# Antibody Fv design against a Microbacterium DUF4237 protein

A tyrosine on a loop just past an acidic helix marked the binding site on this target, a DUF4237 domain-containing protein from Microbacterium. All structures and binding changes here came from computer modelling of the interface, not from measurement.

Target sequence: MTELWIGPDGRTLDREPIPAGAEVWDMYGPVNTRYVYLIQNGRPASYPERSLPWIENPAAYHQFLVVGDCIHLRAAYERSDDTALRRDLDDLVDIGYYRWDEPIFSGPVAPAFGEPGGAIQLLLPLPLSFYLRLGLVRELTVPGRTA

Starting Fv: VH: QVQLVQSGAEVKKPGSSVKVSCKASGGSLFDYIVGWVRQAPGQGLEWVGSVNRLLGKTNYARKFQGRVTITADKSSNIAYMELTSLRFEDTAVYYCARDSYNVFDPFTGQPYLHFFVWGQGTTVTVSS VL: QSALTQPPSASGSPGQSVTISCTGTYNNAGQIFYTSWYQQHAGKVPKLMIFENTRRQSGVPDRFSGSKSGNTASLTVSGLQAEDEADYYCSSNKSGGPTMVFGGGTKLTVL

This is the structural model for those sequences.
């Protein structure tokens, strides 16, 4: 079973800073993940394009609007009053898990689990929950989902 | 900077028990996965087990199931590994190690073990 | 014994590239998804070099690179230097489980 890397040959592409409000990410499952998908032209990728190994669960679907600089996090970190977040991020930098300004990699997800793949996947250097807590992305309300 | 400092060397008789401690300084053990890895003389690395405080789960290699207990104490910032019914083959250096933040992969649904910080090791010698 | 297979030794001259393989023997239930690579100099504690197949820990030189293809992970050391002489261990988690396994280790000799 291939790990689902961004790009057909396992390479990734650096991204330039994303303008606030110009990009929407989506995913299924808990937000403590580094993997999200890019919504293009207002159209979420179909479930088979995501190469996920389980049956679609609409209740686990989430969308997020990019509202800040998700590559250069330091300013948001310095302004944050969330002491637990700051402690956790300090630790990840100190032990060498995360480096400031680490890029987000993107590309089409590989075929896997009998699914064709092809959705544009983003691989974040930190769990998505950090971007939420830093106020760099904002969760959107998705119809039919329990609050 | 996070450092892990382990208790000193132990000499034990077969059939007895040993409890090795691992104290964190410059950071916390509580919110992270703490693992124990041993290395017998001239041998490779062998995972003993781990504790995930966030999920409240402890996992042991099958070889040690029933003989090992791994714990962590929040108030002291110390993790422990206790190994009972010691045998000559348990002679090894025992390392504690700490993972990064709990990160779930949507494809496996499980956290991954990558040990970023290591203690200096504790030599346990089992001899009569 | 380990479910991850590494060659027991590897060697190269300074400036050369050496690749160390790590192959899982698992089928569907045991496929390797994420691997790590640890370096251990004689008498020293292990040091994490590569995590999540390809990410370098901070401070690890760019000449260390990790990759994965199918059931095989690889550590490539380019521009080989004398200080790279050490034992190298791969590790992985089984799919669907929180257990960790190490490979048997590879002794890298710089000639």
């Amino acid at each position: 079973m291939t790990e689902l890397w961004i790009g057909p040959d396992g390479r990734t592409l650096d991204r330039e800073p994303i303008p606030a409000g110009a990009e929407v990410w989506d995913m299924y499952g808990p937000v403590n993940t580094r993997y999200v998908y890019l919504i293009q032209n207002g159209r979420p990728a179909s479930y088979p394009e995501r190469s996920l190994p389980w049956i679609e669960n609409p209740a686990a679907y989430h969308q997020f609007l990019v509202v800040g600089d998700c590559i250069h996090l330091r300013a948001a970190y310095e302004r944050s009053d969330d002491t637990a977040l700051r402690r956790d991020l300090d630790d990840l930098v100190d032990i060498g898990y995360y480096r400031w300004d680490e890029p987000i990699f993107s590309g089409p997800v590989a075929p896997a689990f009998g699914e064709p793949g092809g959705a544009i996947q983003l691989l974040l250097p930190l769990p998505l929950s950090f971007y939420l807590r830093l106020g760099l992305v904002r969760e959107l309300t998705v119809p039919g989902r329990t609050a | 900077q996070v450092q892990l400092v382990q208790s000193g060397a132990e000499v034990k008789k077969p059939g007895s028990s040993v409890k090795v401690s691992c104290k964190a300084s410059g950071g916390s053990l509580f919110d992270y996965i703490v693992g124990w890895v041993r290395q017998a003389p001239g041998q490779g690395l062998e995972w003993v087990g781990s504790v995930n405080r966030l999920l409240g789960k402890t996992n042991y290699a099958r070889k040690f199931q029933g003989r090992v207990t791994i714990t962590a104490d929040k108030s002291s910032n110390i993790a422990y590994m206790e190994l009972t019914s010691l045998r000559f083959e348990d002679t090894a250096v025992y390392y504690c190690a700490r993972d990064s933040y709990n990160v779930f992969d949507p494809f496996t649904g499980q956290p991954y073990l990558h040990f970023f910080v290591w203690g200096q090791g504790t030599t346990v010698t089992v001899s009569s | 014994q380990s479910a991850l297979t590494q060659p027991p030794s590897a060697s190269g001259s300074p400036g050369q590239s050496v690749t160390i393989s790590c192959t899982g023997t698992y089928n569907n239930a045991g496929q390797i998804f994420y691997t790590s690579w640890y370096q251990q100099h004689a008498g020293k504690v292990p040091k994490l070099m590569i995590f999540e197949n390809t990410r370098r820990q901070s401070g690890v030189p760019d000449r260390f690179s990790g990759s994965k293809s199918g059931n095989t992970a690889s550590l490539t050391v380019s521009g080989l230097q004398a200080e790279d002489e050490a034992d190298y261990y791969c590790s992985s988690n089984k799919s669907g489980g929180p257990t960790m396994v190490f490979g048997g280790g590879t002794k890298l000799t710089v000639l």

HC and LC mark the antibody's heavy and light chains, each numbered sequentially; residues without either label belong to the target. Each variant was built on, and compared with, the best design so far.

## 1. HC Arg98Leu + HC Ser100Glu

This pair brought a large predicted loss, with no reliable pose. In CDR-H3, HC Arg98 had formed a salt bridge with Asp91, and HC Ser100 had rested on Tyr97. Removing a positive charge and adding a negative one near an acidic helix was probably unfavorable.

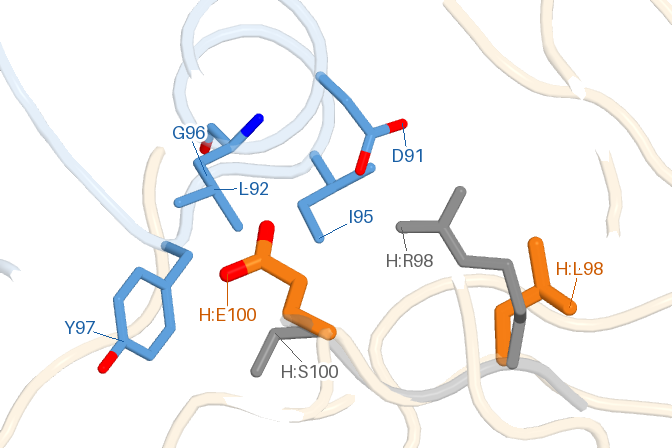
HC Arg98Leu + HC Ser100Glu overlaid on the earlier pose near Asp91 and Tyr97, with old side chains gray, new ones orange and target residues blue. Each close-up shows one of several predicted models, with close polar atoms joined by dashes; a bond that most other predictions lack is treated as absent in the text.

## 2. HC Asp31Thr + LC Ser58Ile

The modelled interface held steady. In CDR-H1, threonine gave up a salt bridge with Arg87 but removed a like charge near Asp88, effects that may have cancelled. LC Ile58 lay against Gly96, as serine had.

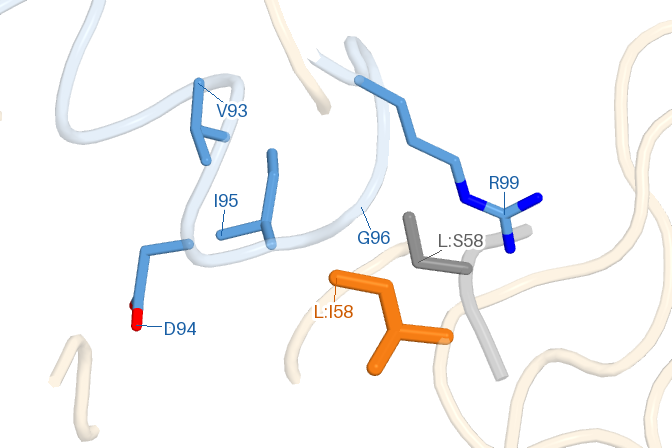
LC Ser58Ile beside Gly96 and Arg99.

## 3. HC Ser100Ala + HC Phe104Tyr + LC Asn53Leu

A predicted gain made this the best design so far. HC Tyr104 kept the backbone hydrogen bonds to Asn32 and Thr33 and also reached Pro30. HC Ala100 stayed on Tyr97, while LC position 53 shifted from Trp5 to Leu4. Extra nonpolar contact may have helped, though no mutation was tested alone.

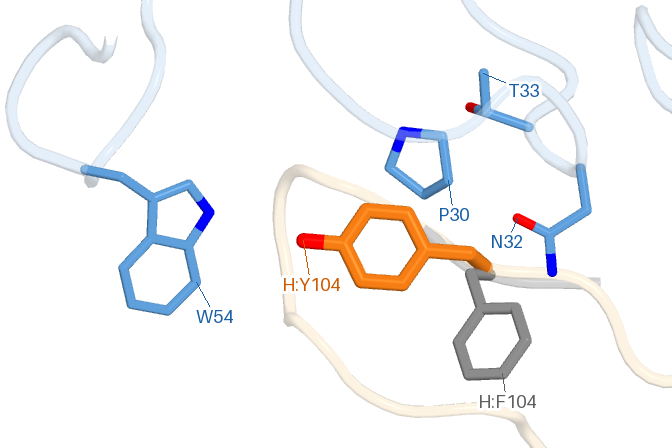
HC Phe104Tyr with Pro30, Asn32 and Thr33.

## 4. HC Tyr104Asn + LC Arg55His

The variant was expected to be a weaker binder. HC Asn104 only grazed the loop that tyrosine had covered. In CDR-L2, histidine replaced arginine's salt bridge to Glu102 with a hydrogen bond and lost the backbone bonds to Tyr97 and Pro125. Both side chains were probably too short.

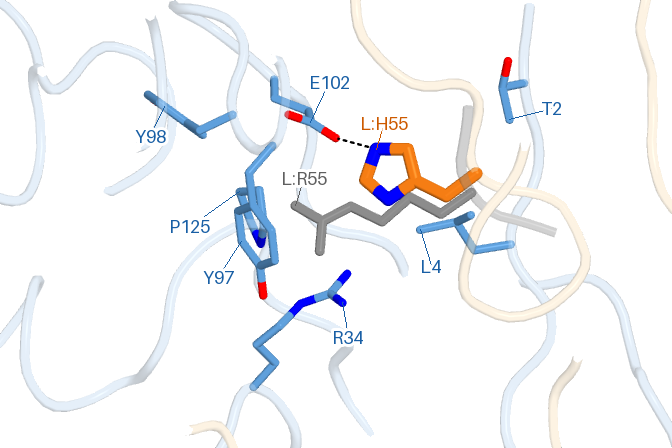
LC Arg55His among Arg34, Tyr97, Glu102 and Pro125.

## 5. HC Phe116His + LC Gln31Asp + LC Ile32Thr

The modelled interface deteriorated sharply. HC His116 still met Ile95 and Tyr97 but left Gly96, and its polar ring probably suited this nonpolar patch less well. In CDR-L1, LC Thr32 lost isoleucine's contact with Trp5, while LC position 31 remained peripheral.

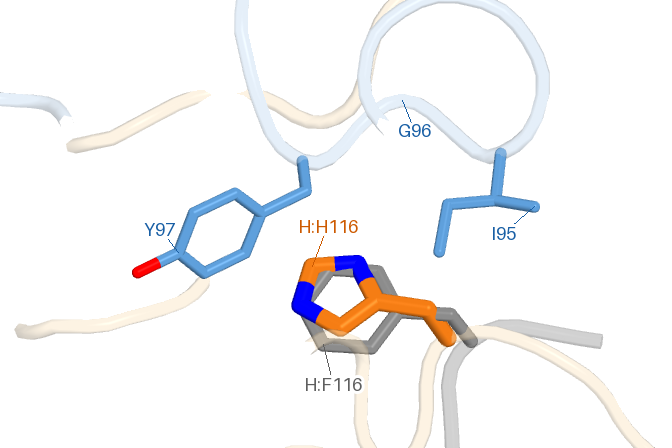
HC Phe116His against Ile95, Gly96 and Tyr97.

## 6. HC Tyr101Pro + HC Phe107Tyr + LC Gln57Pro

Predicted binding was essentially unchanged. HC Tyr107 added a hydrogen bond to Gln121 but left Trp5 and Leu52. HC position 101 traded Pro127 and Phe130 for Leu92 and Tyr97, and LC Pro57 stayed on Gly96. Gains and losses may have balanced.

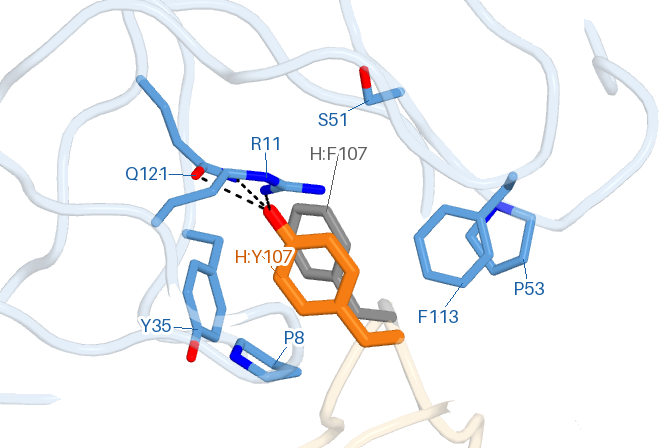
HC Phe107Tyr near Tyr35, Phe113 and Gln121.

## 7. HC Phe107Tyr + LC Phe51Tyr

The modelled interface improved, and both mutations were carried forward. Each ring kept most or all of its packing and gained a hydrogen bond: HC Tyr107 to Gln121, and framework LC Tyr51 to the Tyr97 backbone. Both positions apparently had a polar partner within reach of an added hydroxyl.

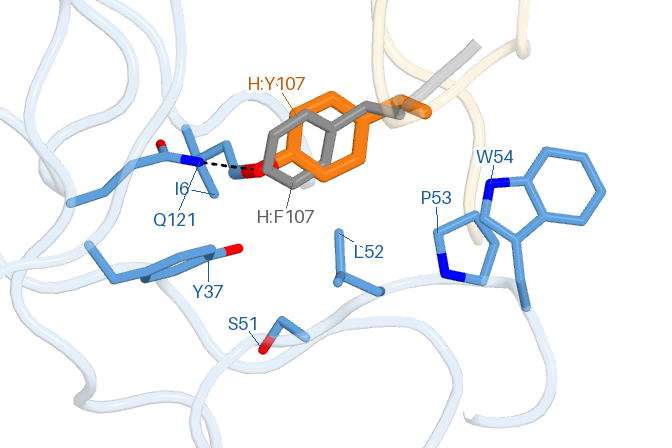
HC Phe107Tyr near Leu52 and Gln121.

## 8. HC Pro106Thr + HC Tyr107Trp

These mutations gave a predicted loss. Tryptophan reached Trp5, Pro53 and the Ser51 backbone but, lacking the hydroxyl, dropped the Gln121 bond. HC Thr106 bonded to Thr33 while giving up proline's packing on Tyr35 and backbone bond to Trp54. Losing proline may also have loosened the loop.

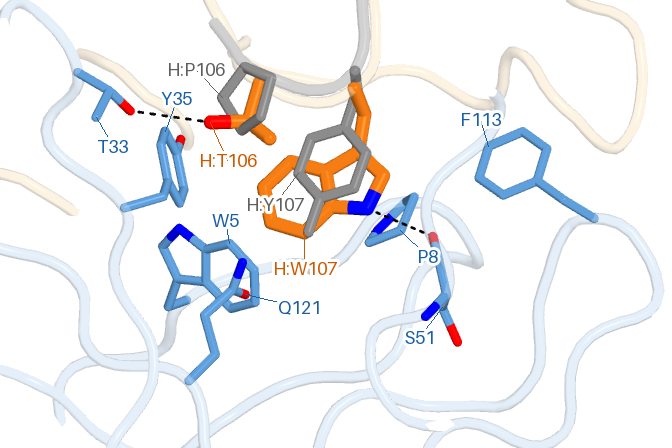
HC Pro106Thr + HC Tyr107Trp near Thr33, Tyr35, Ser51 and Gln121.

## 9. LC Glu52Asp + LC Leu53Met + LC Ser58Asp

There was no clear predicted gain or loss. The shorter LC Asp52 preserved the salt bridge with Arg34, while LC Met53 lost leucine's contact with Trp5. LC Asp58 kept the backbone bond to Gly96 and touched Arg99 without forming a salt bridge.

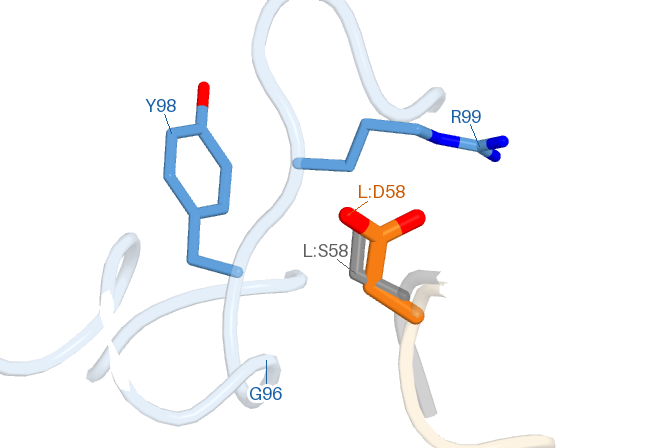
LC Ser58Asp beside Gly96 and Arg99.

## 10. LC Thr54Glu + LC Ser58Thr

The variant was expected to bind about as well as its parent. LC position 54 made no lasting target contact with either residue. LC Thr58 retained the backbone bond to Gly96 and added another hydrogen bond there, to no evident benefit.

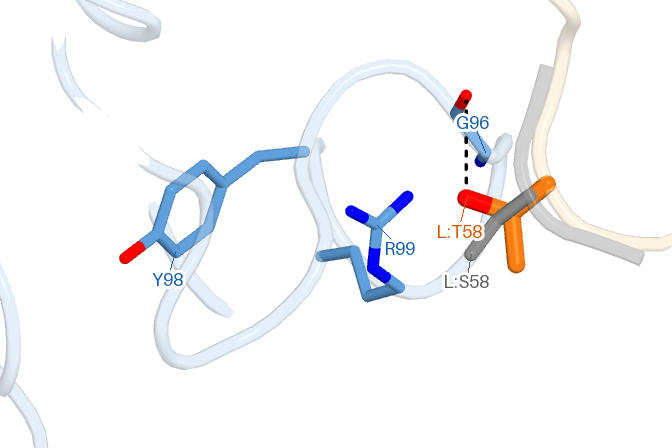
LC Ser58Thr next to Gly96.

## 11. HC Asp105Trp + LC Thr54Arg

A large predicted loss followed, and the complex could not be modelled with confidence. Neither original residue had touched the target consistently, so lost contacts did not explain it. Tryptophan may have distorted CDR-H3, or arginine may have been repelled by Arg34.

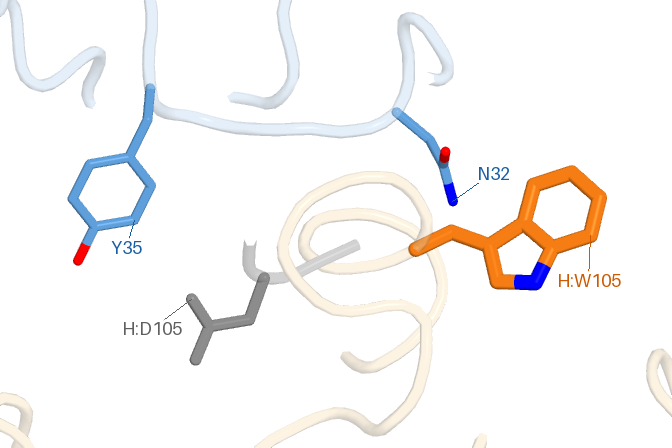
HC Asp105Trp overlaid on the earlier pose near Asn32 and Tyr35.

## 12. HC Ala100Val + HC Val117Met

The modelled interface deteriorated. HC Val100 reached Leu92 and Ile95 as well as Tyr97, but HC Met117 slipped almost off Ile95. HC Val2 also lost its hold on Asp94 and Ile95, suggesting that added bulk disturbed the fit against the helix.

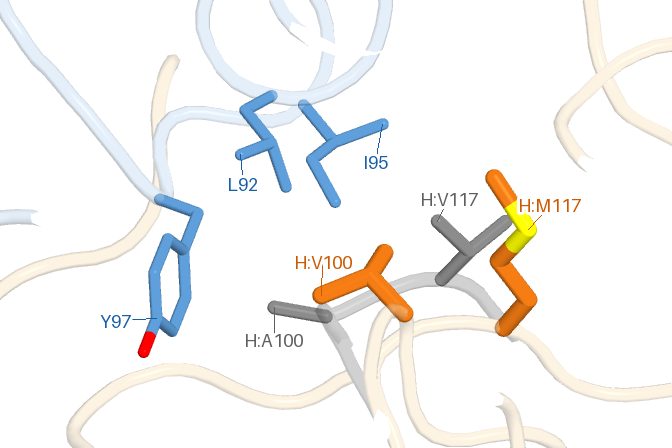
HC Ala100Val + HC Val117Met around Leu92, Ile95 and Tyr97.

## 13. HC Arg98Tyr + LC Ile32Phe

This variant was expected to be a much weaker binder and had no dependable pose. In the parent model, HC Arg98 only brushed Ile95 and LC Ile32 had no stable contact, so the cause was unclear. As in variant 1, however, a positive charge near the acidic helix was gone.

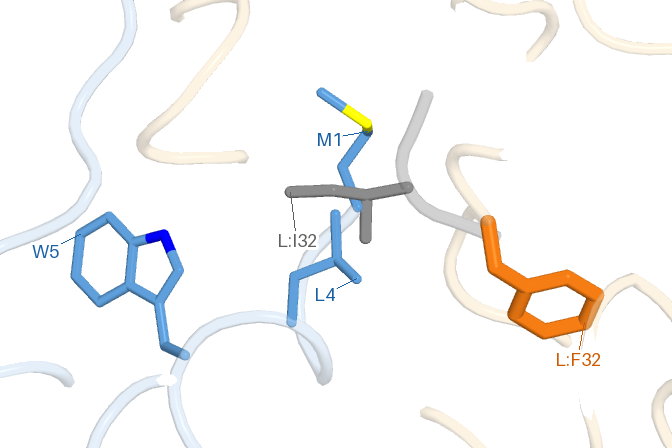
LC Ile32Phe near Met1, Leu4 and Trp5.

## 14. HC Thr108Leu + LC Gln31Gly

The pair produced a predicted gain and was kept. HC position 108 only skimmed Trp54 before and after, and LC position 31 stayed off the target. The benefit may have been indirect: HC Phe30 settled on Asp88 and Leu92, and HC Tyr107 gained a hydrogen bond to Tyr37.

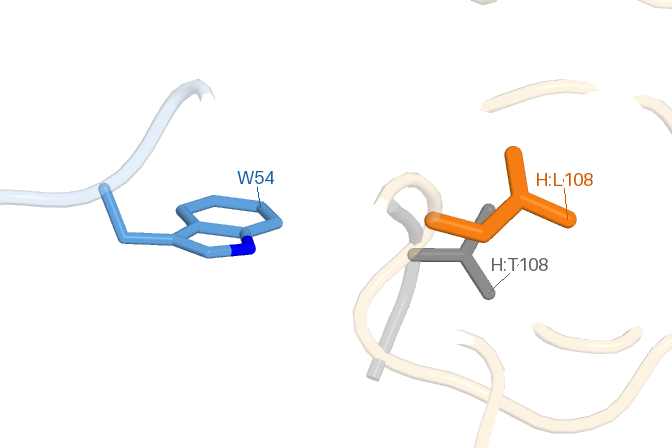
HC Thr108Leu beside Trp54.

## 15. HC Tyr101Pro + LC Ser95Leu

The result was a predicted loss. Proline again exchanged Pro127 and Phe130 for Leu92 and Tyr97, and HC Tyr107 lost its bonds to Tyr37 and the Arg50 backbone. LC position 95, in CDR-L3, had no regular target contact either way.

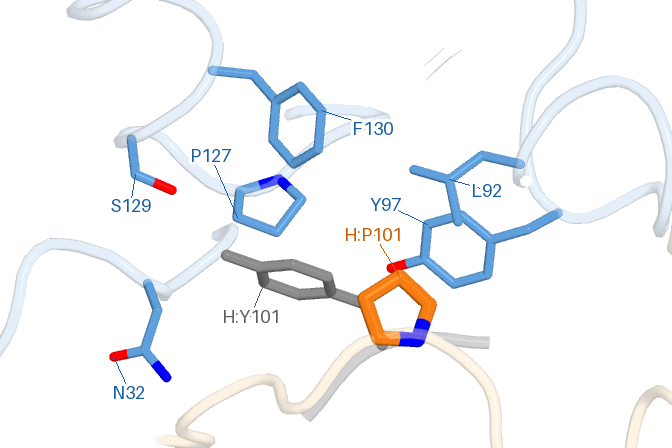
HC Tyr101Pro among Leu92, Tyr97, Pro127 and Phe130.

## 16. HC Tyr101Pro + LC Tyr34Phe

The modelled interface deteriorated here too. LC position 34 moved from grazing Tyr35 to lying on Pro8. HC Pro101 touched only Leu92, and HC Tyr107 lost the same two bonds. Proline probably carried a cost, which HC Phe107Tyr may have masked in variant 6.

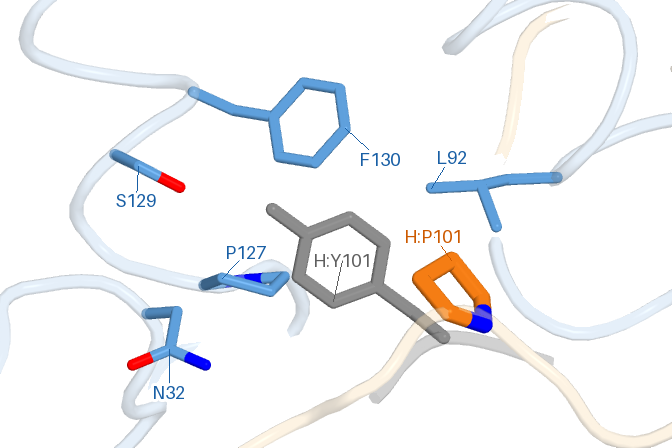
HC Tyr101Pro near Leu92, Pro127 and Phe130.

## What the target wanted from a binder

Variant 14 was the best overall and was expected to be a much stronger binder than the starting Fv, with a confidently modelled interface. It carried HC Ser100Ala + HC Phe104Tyr + HC Phe107Tyr + HC Thr108Leu + LC Gln31Gly + LC Phe51Tyr + LC Asn53Leu.

Final Fv: VH: QVQLVQSGAEVKKPGSSVKVSCKASGGSLFDYIVGWVRQAPGQGLEWVGSVNRLLGKTNYARKFQGRVTITADKSSNIAYMELTSLRFEDTAVYYCARDAYNVYDPYLGQPYLHFFVWGQGTTVTVSS VL: QSALTQPPSASGSPGQSVTISCTGTYNNAGGIFYTSWYQQHAGKVPKLMIYELTRRQSGVPDRFSGSKSGNTASLTVSGLQAEDEADYYCSSNKSGGPTMVFGGGTKLTVL

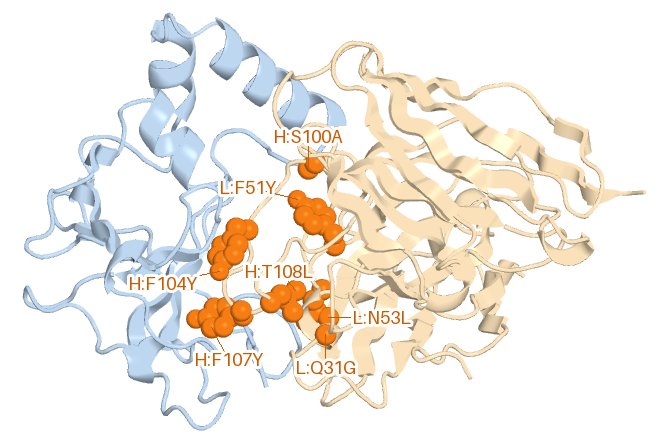
The final complex, with the target pale blue, the binder pale orange and side chains that differ from the start as orange spheres.

CDR-H3 and the CDR-L2 region carried most of the interface. Although mutations were always tested together, the predictions favored aromatic rings at HC 101 against Pro127 and Phe130, HC 104 against Pro30 and Asn32, and HC 116 against Ile95 and Tyr97. They favored tyrosine at HC 107 and LC 51, where it could both pack and hydrogen-bond.

The preferred charges were arginine at HC 98 for Asp91, arginine at LC 55 for Glu102, and an acid at LC 52 for Arg34. LC 58 tolerated varied side chains, probably because it bonded through its backbone.

The predictions argued against replacing either arginine, swapping the rings for polar residues or proline, losing HC Pro106, and adding bulk at HC 100, 105, 107 or 117.